The surface covered on Motility protein B from Syntrophaceae was largely helical, with hydrophobic patches set among charged side chains. A 67-residue minibinder lay across it, making contact mainly through its β-strands. The structures and binding outcomes described here were all estimated by computation, and none was measured.

Target sequence, possibly one domain of the protein: MTGSSQILDKAGGGANSVQDFKNRRAKFSSKELELRLKTAIDMNLQTIKDQVYINIVDGGLKIQIVDKEGSLMFPLGSAEPTPKAKEILKIVSENIKGNNSKIVVEGHTDAAPFKSAQTTNWELSTSRASAARRELENNSIDPGRIAKVVGYADQDLFIPQNPMDARNRRISIIVLQPK

Starting binder: MITTYDLIDEDGNFYVITVLEKKDTGEERYIVLYVDEDGDRYEVQLDESPPDVPTSDKFTILNEVVD

Modelled complex:
């Protein structure tokens, strides 16, 4: 129920018009998030915006945070996020926390062979995804929103044509579309 | 700080307005999403000028969310 009968009258004469708006409002929530995140990154993270890719996909909004030469999200061989990664994840968290949609966190490596007998790109990508999930929760994302945390190793490259490209090392955060 | 308004105007048009404020400078950016009867049209960020919302009698606030 809205708080204004006169607006309801102008908007089609009742609660059905407001409910229709609420239904349509949910339909464009991914576009709203896309614009909000792009704007927030432009305002706050201008110098690293080339390391953040934001796209509407069939399941919601996909946010990819990639490495580049001289600017890493995780030190090589480590799952401890750099200050830069924490700063990006804070901005992302601030912009998605007003939403109750489920979140998927994915980790990815490049195709470089990992040299440790006890640790592979599977462990590394999974641990990085978990560390990113922890950063979201530390920035007030409700743990109940986390649907899945997945490591892909090098099995889903960002740049398939150049498997060693630094940008293949990335974290993907998917804010699922409300149903 | 992020504030989102769901609004309706006198003619029955629906808007979603988001205000992003950068806390250390006070810089504000505005995102206006217009929801037409087909549900497809979007109006993106206006520059530094706030829209004439929510300080206008021409709009009713249906929902306000402040982060």
């Amino acid at each position: 129920m809205t708080g204004s009968s006169q607006i309801l009258d102008k908007a089609g004469g009742g609660a059905n018009s407001v409910q229709d708006f609420k239904n349509r409002r949910a339909k464009f929530s991914s576009k709203e998030l896309e614009l909000r995140l792009k704007t927030a990154i432009d305002m706050n993270l201008q110098t690293i915006k080339d390391q953040v890719y934001i796209n509407i996909v069939d399941g919601g909004l996909k946010i990819q945070i990639v490495d580049k030469e001289g600017s890493l999200m995780f030190p090589l061989g480590s799952a401890e996020p750099t200050p830069k990664a924490k700063e990006i994840l804070k901005i992302v968290s601030e912009n998605i926390k007003g939403n109750n949609s489920k979140i998927v966190v994915e980790g990815h490596t490049d195709a470089a062979p990992f040299k440790s007998a006890q640790t592979t790109n599977w462990e590394l990508s999974t641990s990085r995804a978990s560390a990113a999930r922890r950063e979201l929760e530390n920035n007030s994302i409700d743990p109940g929103r986390i649907a899945k945390v997945v490591g892909y190793a090098d099995q889903d490259l960002f740049i398939p044509q150049n498997p060693m490209d630094a940008r293949n090392r990335r974290i993907s955060i998917i804010v699922l579309q409300p149903k | 700080m992020i504030t989102t308004y769901d609004l309706i105007d006198e003619d029955g048009n629906f808007y979603v307005i988001t205000v992003l404020e950068k806390k250390d400078t006070g810089e504000e950016r505005y995102i206006v999403l217009y929801v037409d009867e087909d549900g497809d049209r979007y109006e993106v960020q206006l520059d530094e000028s706030p829209p004439d919302v929510p300080t206008s009698d021409k709009f009713t606030i249906l929902n306000e969310v402040v982060d």

Each mutant was made from the best design so far, the incumbent, and compared with it.

The first mutant carried Q45E and D67E. Binder Gln45 had hydrogen-bonded to target Thr39, while Asp67 grazed target Glu94 and Lys97. With both substitutions, affinity was predicted to fall. No reliable binding arrangement emerged. Glutamate lacks the amide hydrogens that glutamine can donate, which may have mattered at Thr39.

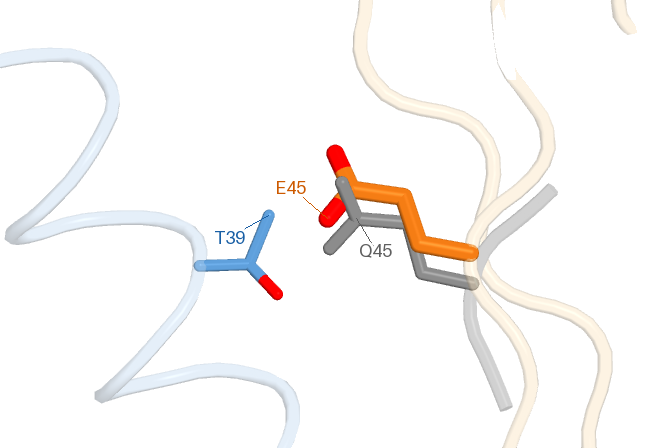
Q45E beside target Thr39, overlaid on the incumbent's pose, with the old side chain gray, the new one orange and target residues blue. The close-ups each come from a single predicted structure, whose polar contacts are dashed; the description keeps to bonds found in a majority of the models.

I2W came with D67H. Binder Ile2 had packed against target Arg36 and Asn95, and Asp67 lay at the fringe of the interface. Once these were in the sequence, modelled affinity was lower. The complex could not be placed with confidence. Tryptophan may have been too bulky for the site, or the terminal negative charge may have been missed.

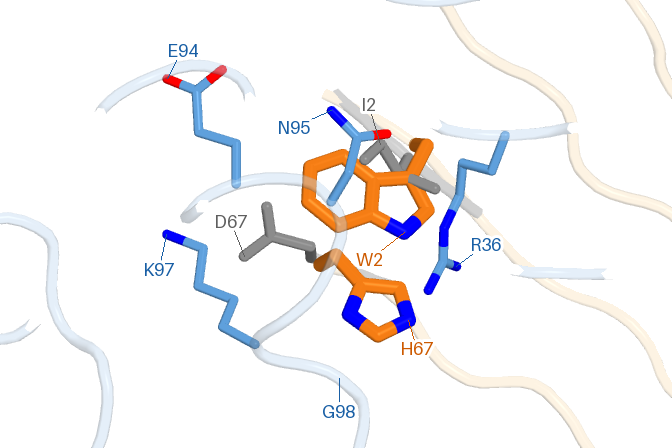
I2W and D67H overlaid on the incumbent's pose, near target Arg36, Glu94, Asn95 and Lys97.

D6N was paired with Q45E. Binder Asp6 had rested on target Phe21 and formed a salt bridge with Arg25, and Gln45 had bonded to target Thr39. In the model, the pair appeared to leave the binder worse at binding. Its position became uncertain. Asparagine keeps aspartate's shape without the charge that suits arginine, though Q45E could equally have been responsible.

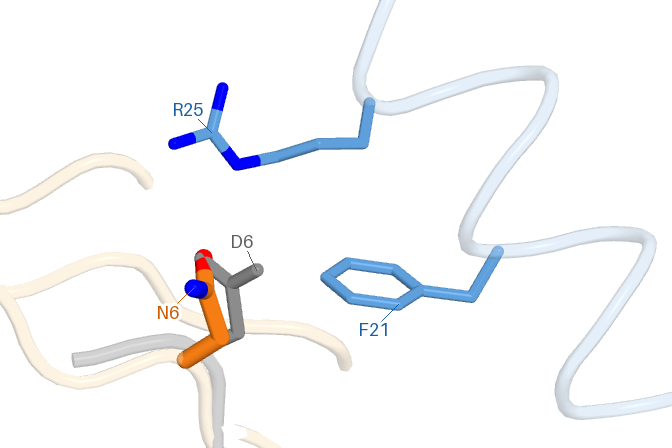
D6N overlaid on the incumbent's pose, with target Phe21 and Arg25.

E37A and D67E changed two peripheral binder residues: Glu37 had brushed target Arg24, and Asp67 had brushed Glu94 and Lys97. The computed verdict was improved binding, and this mutant became the incumbent. Ala37 remained marginal, but Glu67 formed a salt bridge with target Arg36, while binder Lys22 lost a hydrogen bond to the backbone of target Met43. Glutamate's extra methylene plausibly brought the charge within reach, although E37A may have contributed. The result also cast suspicion on Q45E in the first mutant.

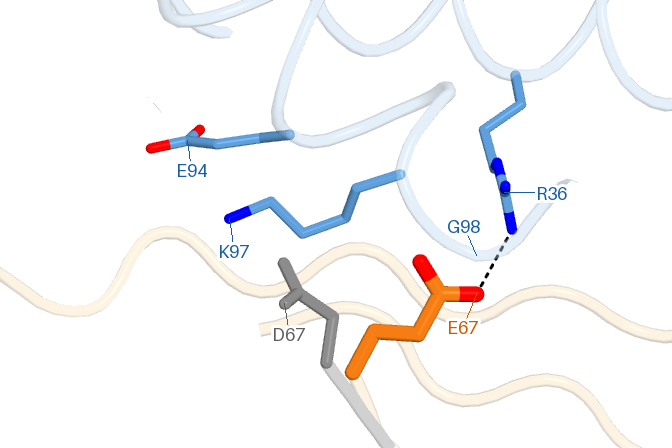
D67E with target Arg36, Glu94, Lys97 and Gly98.

D6T and F59Y replaced binder Asp6, the salt-bridge partner of target Arg25, and Phe59, which had no consistent target contact. The bottom line of the prediction was much poorer binding. No dependable pose was found. Like asparagine, threonine cannot supply a negative charge, so both mutants were consistent with Arg25 favoring an acidic partner.

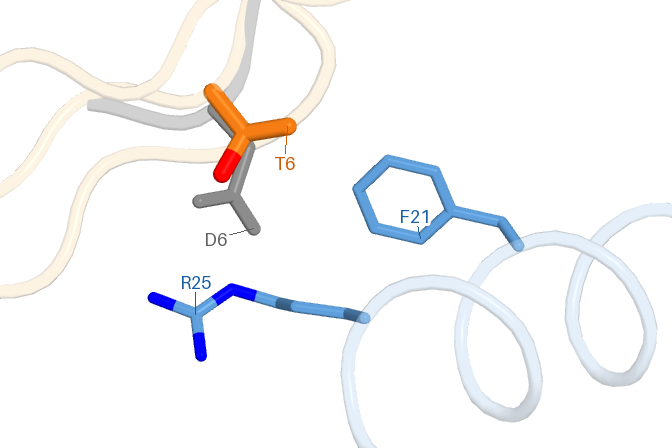
D6T overlaid on the incumbent's pose, beside target Phe21 and Arg25.

E21A and E28D altered binder Glu21 and Glu28, each only just in contact with target Met43. Adding them was expected to make binding far weaker. The model did not settle on an arrangement. Such faint contacts could not explain this, but alanine and aspartate both suit β-strands less well than glutamate, so the binder's sheet may have suffered.

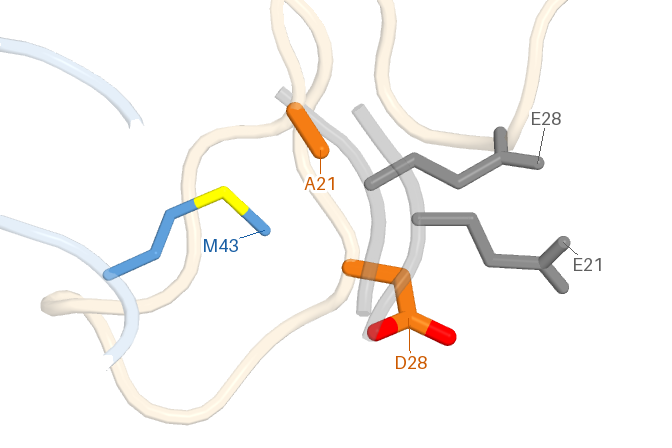
E21A and E28D overlaid on the incumbent's pose, near target Met43.

Next came D9Y and F14Q. Binder Asp9 had skimmed target Ile7, and Phe14 had packed against target Phe21. For a binder carrying both, affinity was predicted to drop sharply. The docking was uncertain. Exchanging an aromatic ring for a polar amide probably weakened a hydrophobic contact, though the new tyrosine's effect could not be separated out.

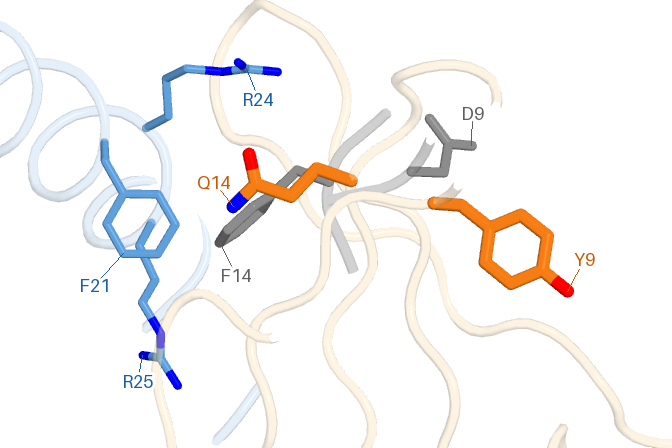
F14Q and D9Y overlaid on the incumbent's pose, with target Phe21, Arg24 and Arg25.

I2L and S56A involved binder Ile2, against target Arg36 and Asn95, and Ser56, a loop residue with no lasting target contact. With these in place, computed affinity was lower. The binder shifted, Leu2 kept only the Arg36 contact, and Ala56 stayed clear of the target. Leucine lacks the β-branching that suits isoleucine to a strand, which was one possible cause.

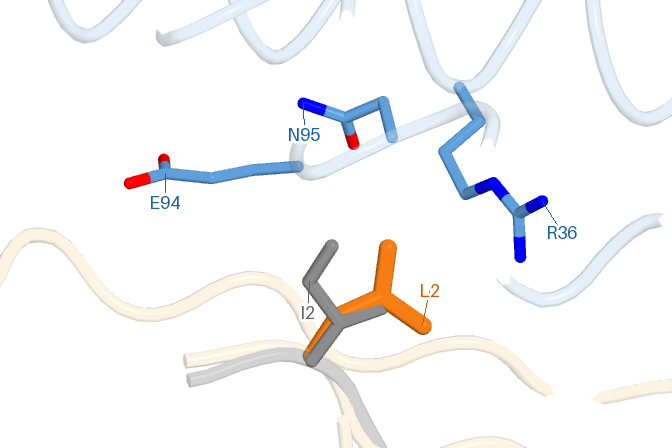
I2L with target Arg36, Glu94 and Asn95.

I31E and L33F changed neighbors on the binder's third strand. Ile31 had packed against target Leu35, Arg36 and Thr39, and Leu33 against target Glu32 and Leu35. In the model, they left the binder far worse at binding. No convincing complex formed. A carboxylate beside Leu35 would be costly to bury, and the larger phenylalanine may have crowded the same patch.

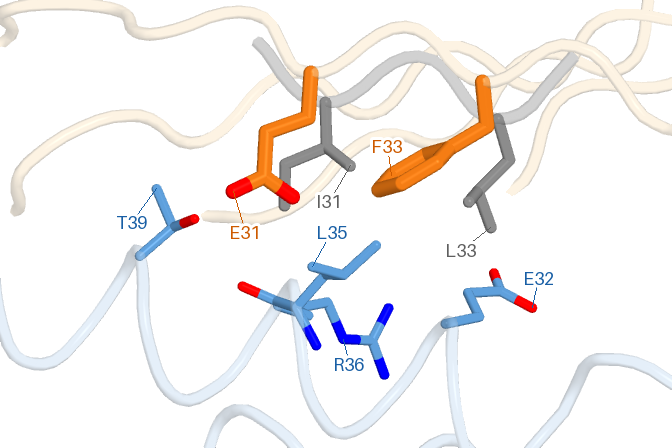
I31E and L33F overlaid on the incumbent's pose, against target Glu32, Leu35, Arg36 and Thr39.

I2Q was combined with V53W. Binder Ile2 had lain against target Arg36 and Asn95, while Val53, in the binder's helix, had no regular target contact. The predicted verdict was greatly reduced binding. The pose was unresolved. Glutamine removed a branched hydrophobic side chain from the interface, and tryptophan may have disturbed the binder's own packing.

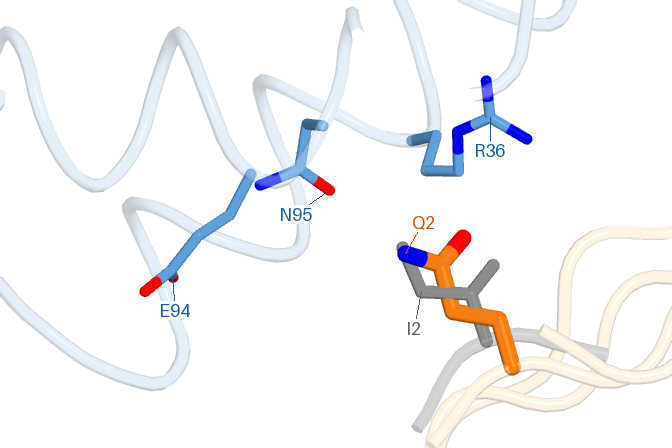
I2Q with target Arg36, Glu94 and Asn95.

V16Y came with the reversion E67D. Binder Val16 had packed against target Arg25, and Glu67 had paired with target Arg36. The modelled bottom line was poorer binding. The binder had no well-defined placement. Tyrosine may have overfilled the space beside Arg25, and the shorter aspartate had not formed the Arg36 bridge in the starting design.

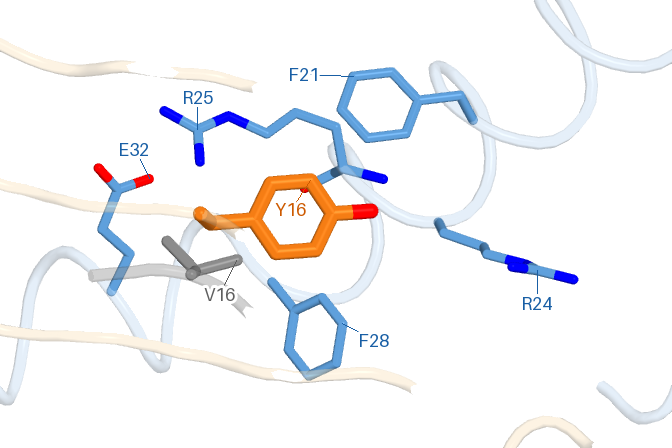
V16Y among target Phe21, Arg24, Arg25, Phe28 and Glu32.

T4A and L20H replaced binder Thr4, which had lightly touched target Arg25, Glu32 and Arg36, and Leu20, which had covered target Thr39, Ala40 and Met43. Introducing them was expected to weaken binding. The pose moved: Ala4 only grazed Arg25, and His20 met Arg36, Thr39 and Met43 but left Ala40. Binder Phe14 and Val35 gained contact with target Arg24, while packing on target Phe28 and the bond from binder Gln45 to Thr39 disappeared. A polar ring probably suited the largely nonpolar patch less well than leucine.

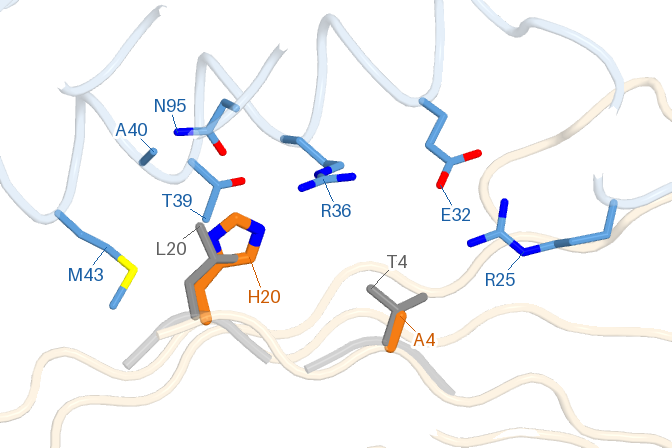
L20H and T4A with target Arg25, Glu32, Arg36, Thr39, Ala40 and Met43.

V16K and V53F changed binder Val16, which sat against target Arg25, and Val53, which had no steady partner on the target. With both present, affinity was predicted to fall steeply. No trustworthy pose resulted. Lysine would put a positive charge beside arginine, and position 53 had again received a large aromatic, so either could have been responsible.

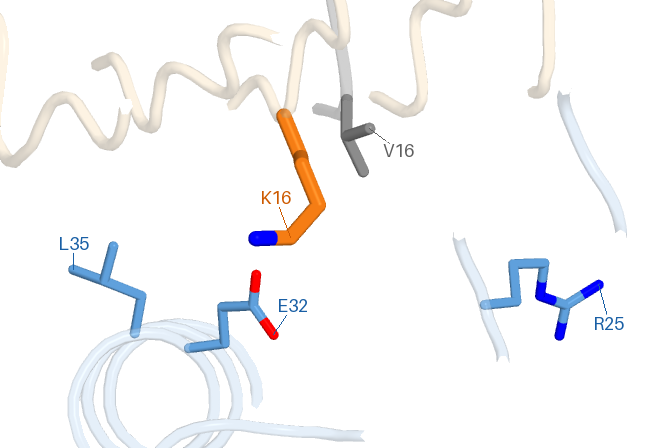
V16K with target Arg25, Glu32 and Leu35.

K22V was tried with V35M. Binder Lys22 had made slight contact with target Met43 and Asn44, and Val35 had packed against target Phe28. Once both were in the sequence, expected affinity was much lower. The arrangement was unclear. Methionine may have been too long for valine's place, while valine at 22 could not offer lysine's reach or hydrogen bonding.

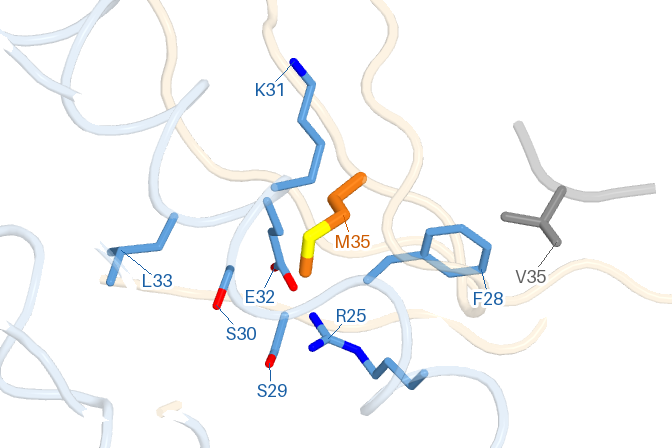
V35M overlaid on the incumbent's pose, near target Arg25, Phe28, Ser29 and Glu32.

V16Q and E43V replaced binder Val16, against target Arg25, and Glu43, against target Leu35. The model suggested a binder much worse at binding. It could not position the complex reliably. Tyrosine, lysine and glutamine are all longer and more polar than valine, which suggested that position 16 favored something compact and nonpolar, although none was tested alone.

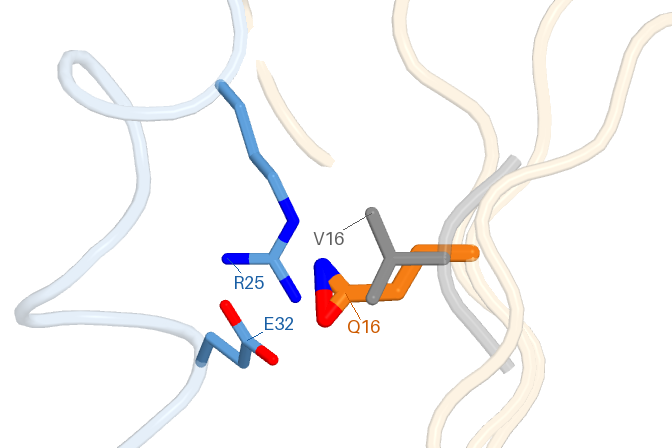
V16Q overlaid on the incumbent's pose, with target Arg25 and Glu32.

E27T and F59S altered binder Glu27, by now only grazing target Met43, and Phe59, which made no consistent target contact. The computed verdict was severely reduced binding. No clear docking emerged. The interface contacts offered little explanation, but Phe59 may have supported the binder's fold in a way that serine could not.

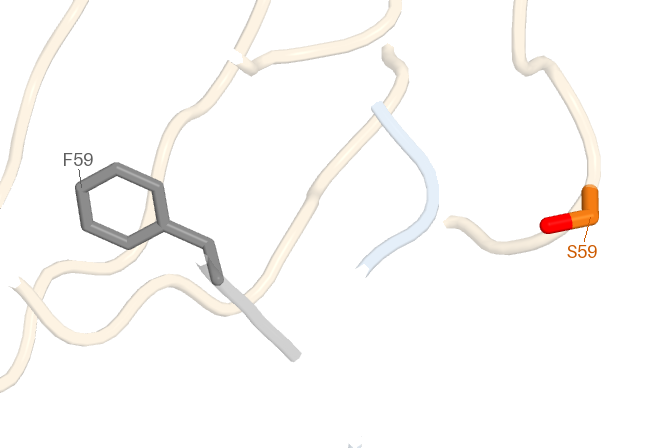
F59S overlaid on the incumbent's pose, with no target residue close enough to draw.

Y42E and E48L changed binder Tyr42, on the fourth strand, and Glu48, in a loop, neither in steady contact with the target. The predicted bottom line was greatly improved binding, and the mutant became the incumbent. Neither new residue engaged the target, but the pose shifted. Binder Ile8 gained packing on target Phe21, and binder Phe14 and Val35 on target Arg24. Binder Asp6 left Phe21, and binder Val35 and Arg41 left target Phe28. The benefit was presumably indirect, and the contacts did not fully explain it, since some of the same changes had accompanied T4A and L20H.

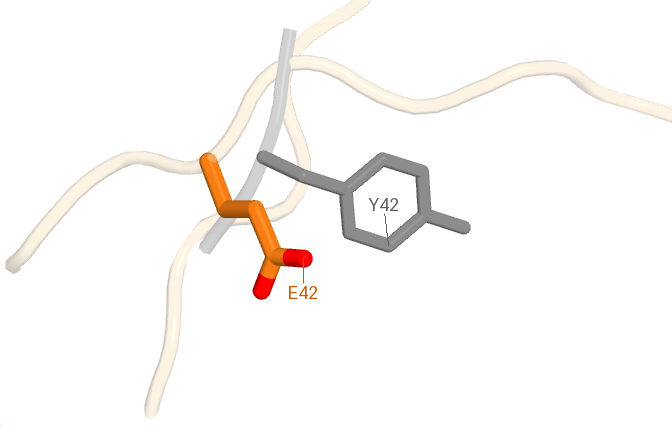
Y42E with the old binder overlaid on the new pose, and no target residue close enough to draw.

I2V came with T18I. Binder Ile2 had packed against target Arg36 and Asn95, and Thr18 had scarcely reached target Glu32. Adding the pair was predicted to tighten binding, and both were kept. Val2 retained only the Arg36 contact, as leucine had, so Asn95 appeared dispensable. Ile18 packed against Glu32, plausibly offering more nonpolar surface to its methylenes. Both new residues preserved β-branching, but their contributions were not separated.

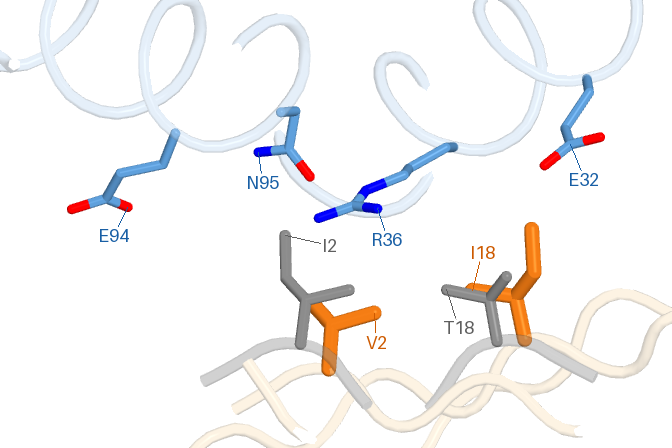
I2V and T18I with target Glu32, Arg36, Glu94 and Asn95.

That mutant was the best design overall, carrying I2V, T18I, E37A, Y42E, E48L and D67E. It had a confidently modelled interface and was predicted to bind far better than the start.

Final binder: MVTTYDLIDEDGNFYVIIVLEKKDTGEERYIVLYVDADGDREEVQLDLSPPDVPTSDKFTILNEVVE

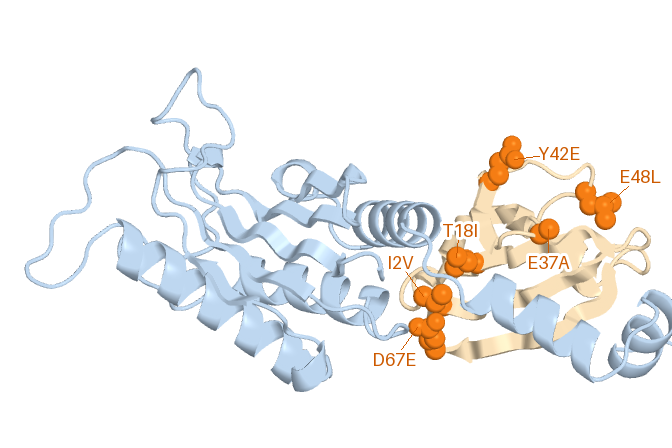
The whole final complex, with the target pale blue, the binder pale orange and side chains that differ from the start as orange spheres.

Because substitutions came in pairs, preferences at single positions remained inferences. The predictions favored nonpolar cover for the target's helices: binder Ile8, Phe14 and Leu62 on target Phe21, binder Leu20 on target Thr39, Ala40 and Met43, and binder Ile31 on target Leu35 and Arg36. Compact, β-branched residues suited the stems of the target's charged side chains, with binder Val2 on Arg36, Val16 on Arg25, Ile18 on Glu32 and Val35 on Arg24.

The favored design also paired opposite charges. Binder Asp6, Asp40 and Glu67 met target Arg25, Lys27 and Arg36, respectively, and binder Arg29 and Arg41 met target Asp42 and Glu32. Arg41 also hydrogen-bonded to the target backbone at Arg24, Arg25 and Lys27.

The predictions argued against neutralizing binder position 6, making 45 acidic, placing polar or charged residues at 14, 20 or 31, or putting bulky or polar ones at 2 or 16. Away from the interface, they favored keeping binder Val53 and Phe59 and carrying Glu42 and Leu48 together.